The target is the nucleotide exchange factor GrpE from Chitinophagaceae.

Target sequence: MQHTLAIINQVFEIKQKLEQDNLAGKFERNFNRLFSAFEEEGYTCNNPLGERYTDSRSDCTANIVGRESKNMMITQVIKPIIYQKENGALTLIQKGIVIVESK

Starting binder: SRRRSREEIFQYLMELAIPVLIEMLSSTDLSADEFRRLRRYVARFYDNLGELMAASGFRFNDRRFERFLRRFRRRRR

All structures and binding effects here are computed rather than measured, so they may be mistaken.

What happens when the binder takes L38->V and Y41->H in its second helix? L38 rests against target L18 and F27, while Y41 lies across target I14, K17 and L18 and hydrogen-bonds to D21.

Prediction: Binding is weaker than for the starting design. V38 no longer reaches target L18, and H41 gives up I14 and the bond to D21. Both side chains are shorter, which probably leaves this patch less well covered.

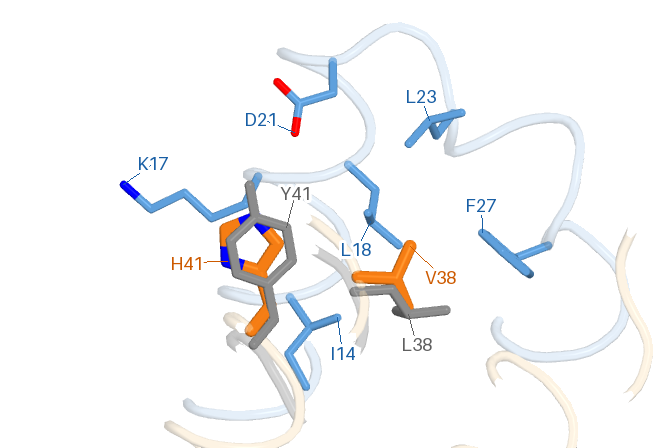
Y41->H and L38->V near target I14, K17, L18, D21 and F27, with old side chains gray, new ones orange and target residues blue. Each close-up shows one of several predicted models, with close polar atoms joined by dashes; the text goes by what most predictions agree on, which may be fewer bonds.

How does Y41->H fare alone, with the binder's L38 left in place?

Prediction: Binding is much weaker. H41 touches target I14 and K17 but loses L18 and the hydrogen bond to D21. Tyrosine seems to do two jobs, covering nonpolar surface with its ring and reaching the aspartate with its hydroxyl. The contacts do not explain why this mutant suffers more than the double substitution.

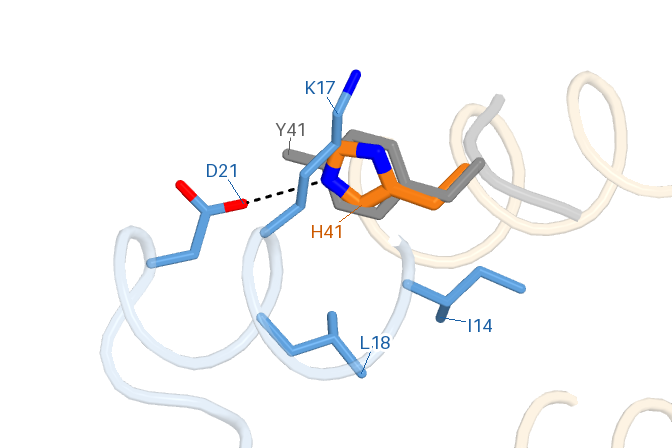
Y41->H beside target I14, K17, L18 and D21.

What about I9->A with D33->A? The binder's I9, in the first helix, only grazes target T4 and E41, and its D33, in the second, has no lasting contact with the target.

Prediction: Binding is essentially unchanged. A9 grazes the same residues and A33 remains out of contact, so the original side chains probably contribute little.

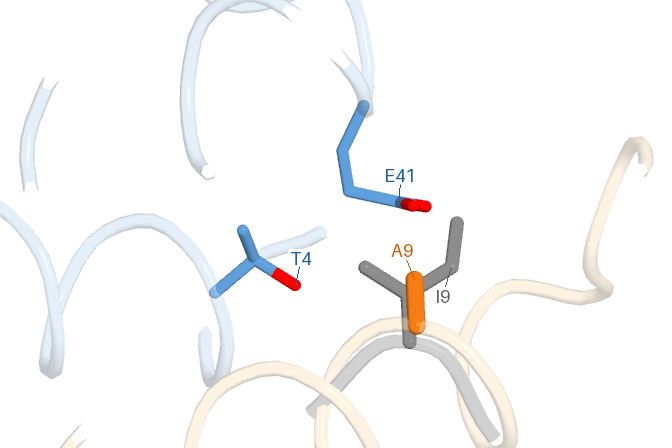
I9->A with target T4 and E41.

Can leucine stand in for methionine in M24->L? The binder's M24, late in the first helix, nestles against target F27, N30 and F31.

Prediction: Binding is greatly reduced. The mutant cannot be placed reliably on the target, so its contacts are unknown. Leucine is also hydrophobic, but methionine's flexible, unbranched chain may fit against these aromatic rings in a way that a branched one cannot.

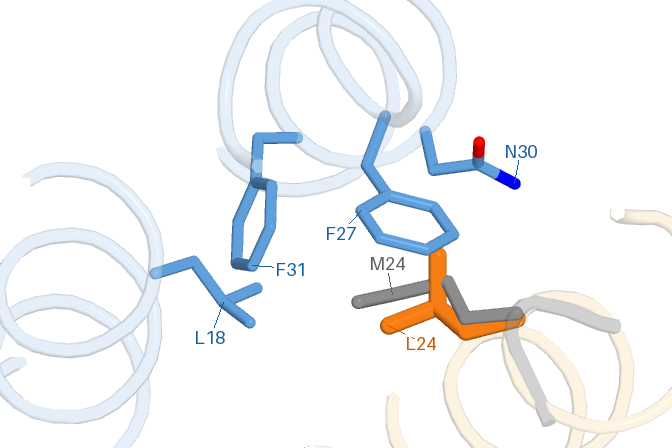
M24->L near target L18, F27, N30 and F31.

What follows from L52->I and S56->G, toward the end of the binder's second helix? L52 leans on target H3, which S56 only brushes.

Prediction: Binding stays about the same. I52 makes only glancing contact with target H3 and A6, and G56 has no persistent partner. This edge of the interface appears to tolerate a looser fit.

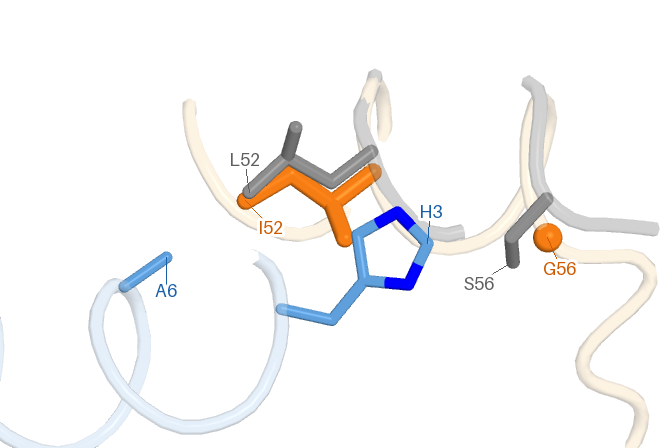
L52->I and S56->G near target H3 and A6.

What does M14->A do? This methionine in the binder's first helix lies against target I7.

Prediction: There is little change in binding. A14 hardly reaches target I7, but the binder's F45 now contacts it in place of I14. Coverage of I7 by neighbouring side chains may make M14 dispensable.

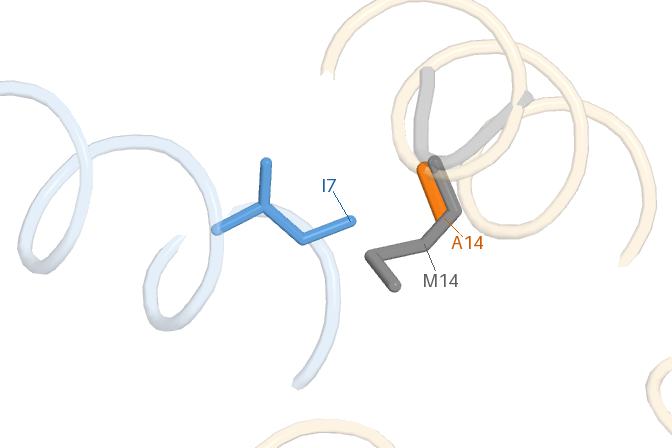
M14->A beside target I7.

What is the effect of F65->L? F65 sits in the binder's third helix and makes no sustained contact with the target.

Prediction: Binding is stronger, and this mutant becomes the best design so far. L65 also stays clear of the target, so the contacts do not explain the gain; an effect on the binder's own fold is one possibility. F65->L is carried forward.

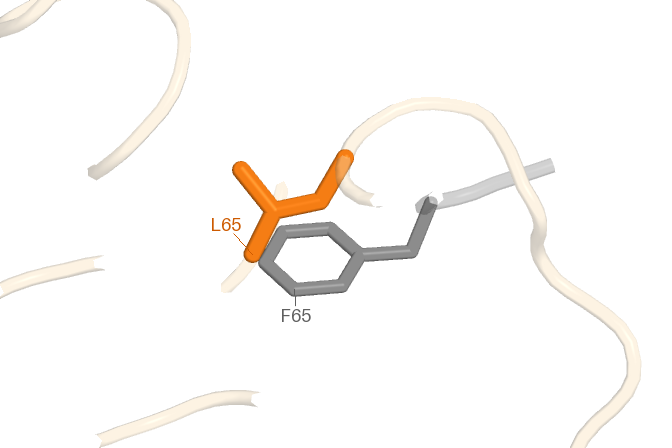
F65->L, with no target residue near enough to be drawn.

How does the binder respond to R6->Y and Y41->L? R6, early in the first helix, skims target M1, while Y41 covers target I14, K17 and L18 and bonds to D21.

Prediction: Binding is reduced relative to the best design so far. Y6 settles against target M1, and L41 keeps I14, K17 and L18 but cannot hydrogen-bond to D21. That missing bond is a plausible cause, although the two substitutions are not separated.

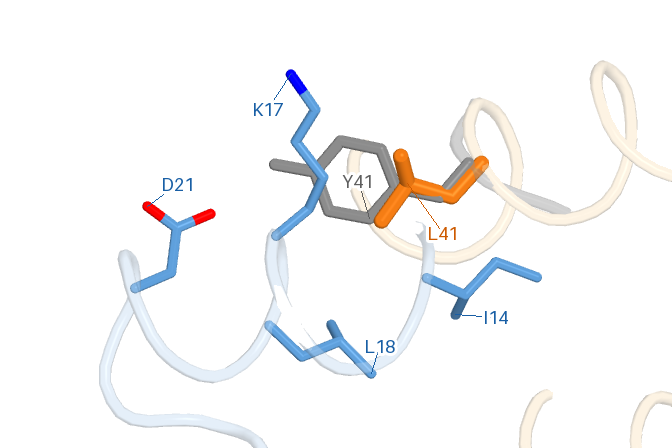
Y41->L among target I14, K17, L18 and D21.

What does Y41->H do now that the binder carries L65? The tyrosine it replaces still spans target I14, K17, L18 and D21.

Prediction: Binding is again far weaker. H41 retains only target K17, and the binder's L49 loses contact with target Q10. As before, histidine seems too short and polar to do the tyrosine's work.

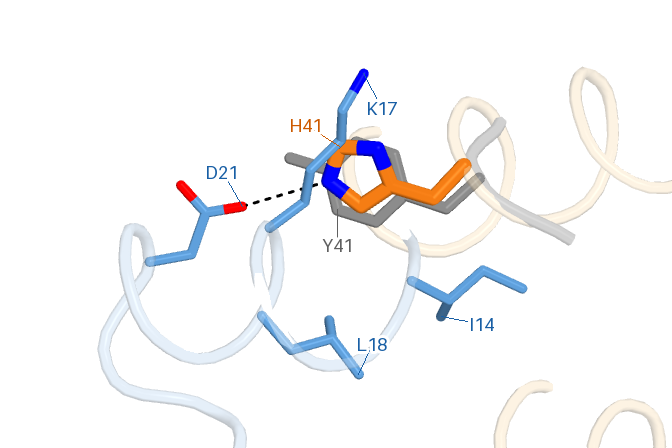
Y41->H in the L65 binder, with target I14, K17, L18 and D21.

What if a ring gives way to a small branched side chain in F10->V? F10, in the binder's first helix, contacts target H3 and I7.

Prediction: Binding is about as strong as before. V10 reaches both residues, and the binder's M53 also meets target H3. A modest hydrophobic side chain appears sufficient here.

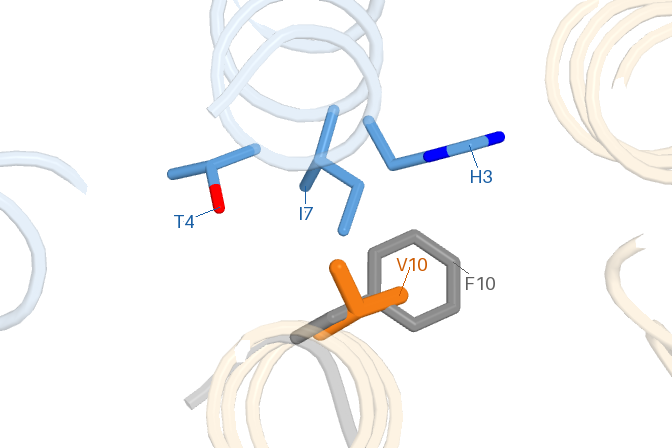
F10->V near target H3, T4 and I7.

What comes of combining M24->Y with L52->Q? The binder's M24 sits against target F27, N30 and F31, and its L52 against target H3.

Prediction: Binding is sharply reduced, and no dependable bound arrangement emerges. Either substitution could contribute, but the earlier result with leucine casts suspicion on position 24, where a rigid ring may fit poorly in methionine's place.

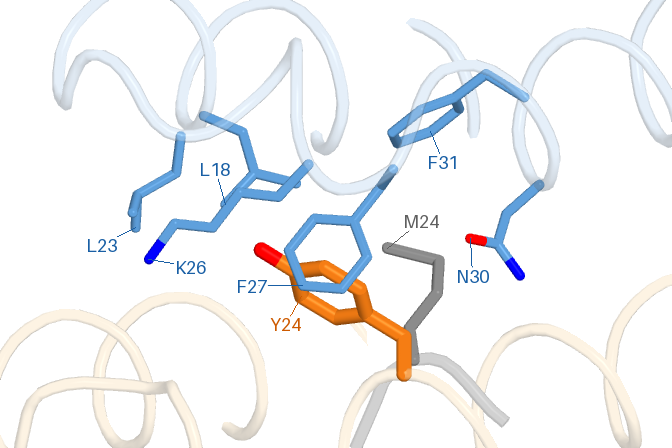
M24->Y, with the mutant overlaid on the earlier design's pose, near target F27, N30 and F31.

How do L21->M and V42->Q affect the complex? The binder's L21, in the first helix, and V42, in the second, each lightly touch target I14.

Prediction: Binding is largely unchanged. M21 makes fuller contact with target I14 and Q42 still brushes it, while the binder's Y41 and F45 lose touch with it. The gains and losses around I14 may cancel.

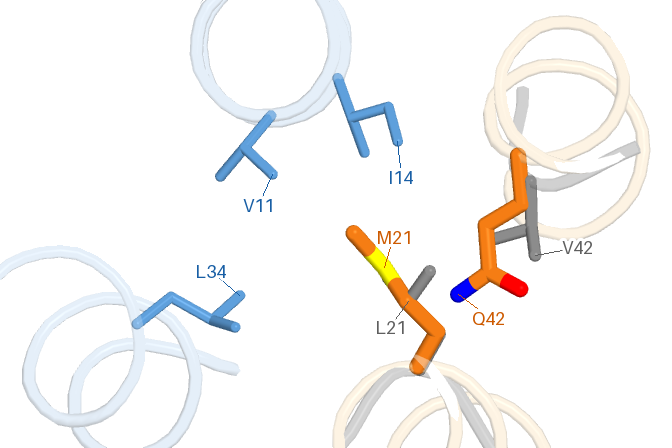
L21->M and V42->Q near target V11, I14 and L34.

What happens with M24->I and Y41->N together? The binder's M24 meets target F27, N30 and F31, while its Y41 meets I14, K17, L18 and D21.

Prediction: Binding is much weaker. I24 keeps methionine's partners, but N41 holds only target K17, and the salt bridge from binder E34 to target K26 disappears. The shortfall at position 41 resembles that of histidine and may explain much of the loss, though branching at position 24 could add to it.

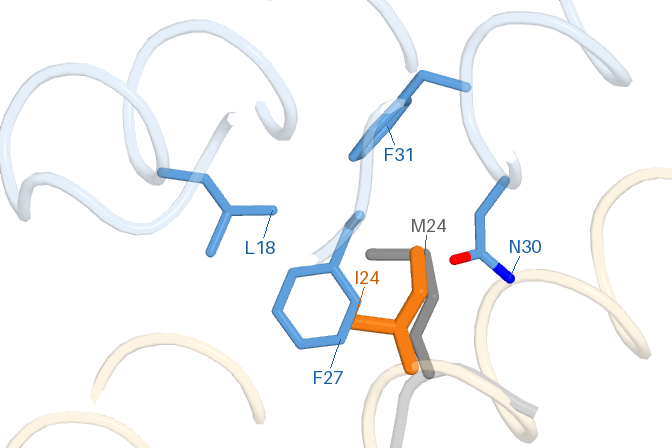
M24->I near target L18, F27, N30 and F31.

What about L13->G with D29->V? L13, in the binder's first helix, presses against target I7 and F38. D29, in the following loop, forms a backbone hydrogen bond to target K26.

Prediction: Binding is greatly reduced. V29 preserves the backbone bond, but G13 scarcely meets target I7, and the binder's F10 and L49 lose contacts too. Glycine offers no side chain and tends to destabilize helices, making it a likely cause, although removing the negative charge near target K26 may also matter.

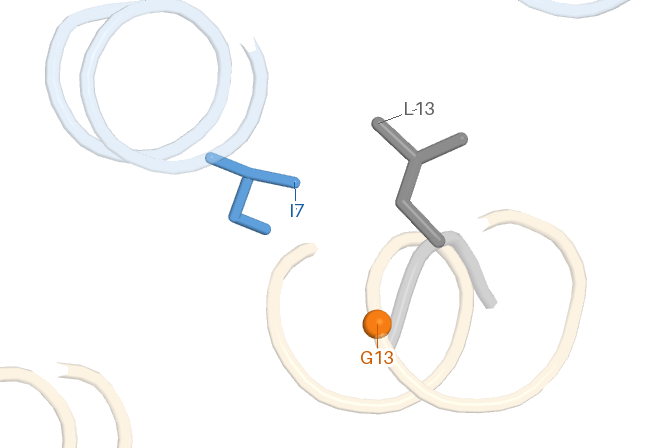
L13->G beside target I7, with the old binder overlaid on the new pose.

What results from L16->A and F45->L? The binder's L16, in the first helix, touches target A37, and its F45, in the second, lies over target Q10 and I14.

Prediction: Binding holds roughly steady. A16 only skims target A37, while L45 keeps Q10 and I14 and adds V11. Position 45 does not seem to need an aromatic ring.

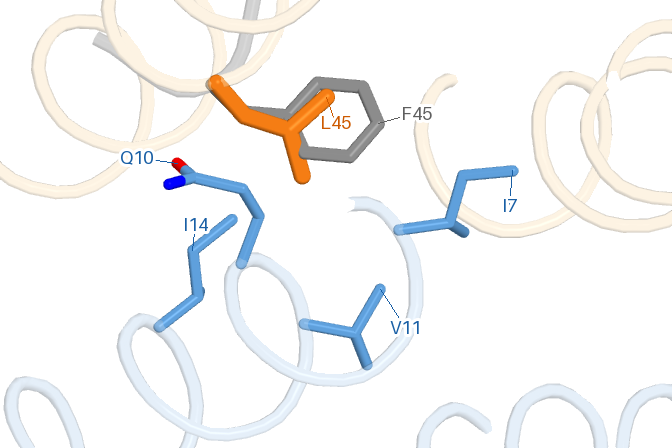
F45->L among target I7, Q10, V11 and I14.

How does the binder fare with L13->N and F45->A? L13 makes nonpolar contact with target I7 and F38, and F45 covers target Q10 and I14.

Prediction: Binding is much stronger, making this the best design so far, and both substitutions are carried forward. N13 hydrogen-bonds to target T4, and A45 still touches Q10 and I14. The binder's L16 now reaches target F38, and its Y12 hydrogen-bonds to target E41, though the salt bridge from binder R4 to E41 is lost.

Smaller side chains may let the helices seat better, with asparagine supplying a polar contact that glycine could not. Neither substitution is tested alone, so the credit belongs to the pair.

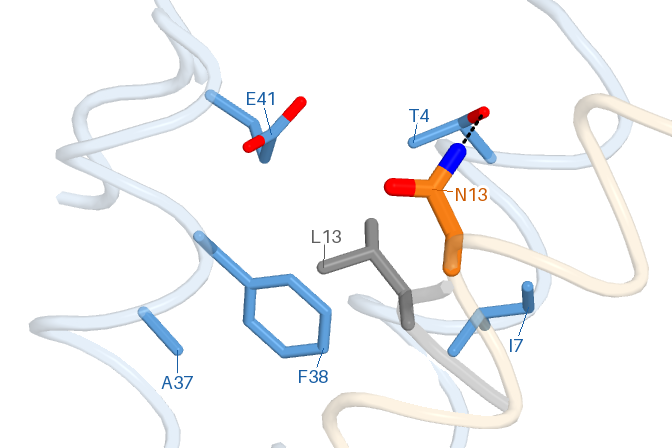
L13->N near target T4, I7, A37, F38 and E41.

What do R37->I and S56->G do in the binder's second helix? R37 forms a salt bridge with target D21, and S56 now hydrogen-bonds to target H3.

Prediction: Binding shows no clear change. Both polar interactions vanish, while I37 finds a nonpolar partner in target L23. That contact may compensate, or the lost bonds may be worth little in competition with water. Neither substitution is kept.

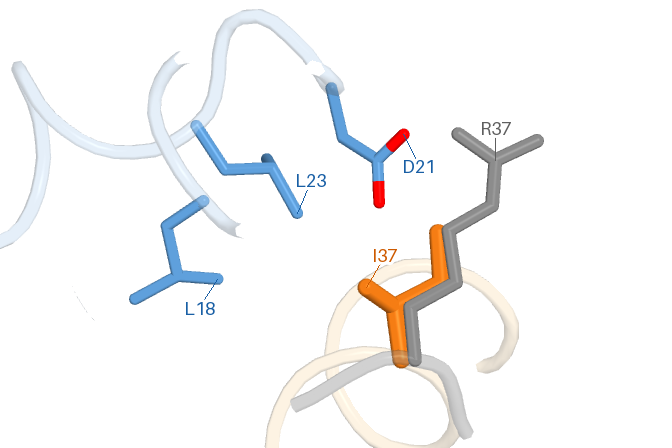
R37->I near target L18, D21 and L23.

The best design overall carries L13->N, F45->A and F65->L. It has a confidently modelled interface, and its predicted binding is much stronger than that of the starting design.

Final binder: SRRRSREEIFQYNMELAIPVLIEMLSSTDLSADEFRRLRRYVARAYDNLGELMAASGFRFNDRRLERFLRRFRRRRR

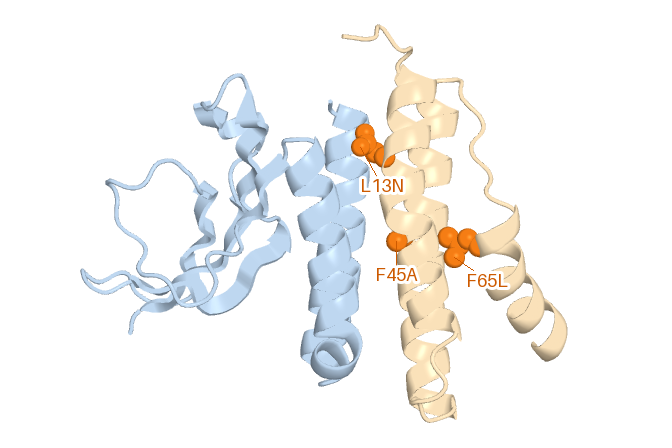
The final complex, with the target pale blue, the binder pale orange and the side chains that differ from the start as orange spheres.

The predictions favor a binder that lays two helices along the target's helical surface, with positions 24 and 41 as the apparent anchors. At binder position 24 they favor flexible methionine against target F27, N30 and F31. At position 41 they favor tyrosine, which covers target I14, K17 and L18 while hydrogen-bonding to D21. Every mutant that replaces either residue has weaker predicted binding, even when the replacement looks conservative.

Around these anchors, the favored design keeps hydrophobic side chains at binder positions 16, 20, 30, 38 and 49, with polar links such as binder E23 to target R33, E34 to K26 and N48 to Q10, though their individual worth is not established. The predictions also favor asparagine at position 13, bonding to target T4, together with alanine at 45, and leucine at 65 away from the interface. Binder positions 9, 10, 14, 33, 37 and 56 tolerate the substitutions tried. They argue against branched or bulky replacements at 24, shorter side chains at 41 and, less certainly, glycine at 13.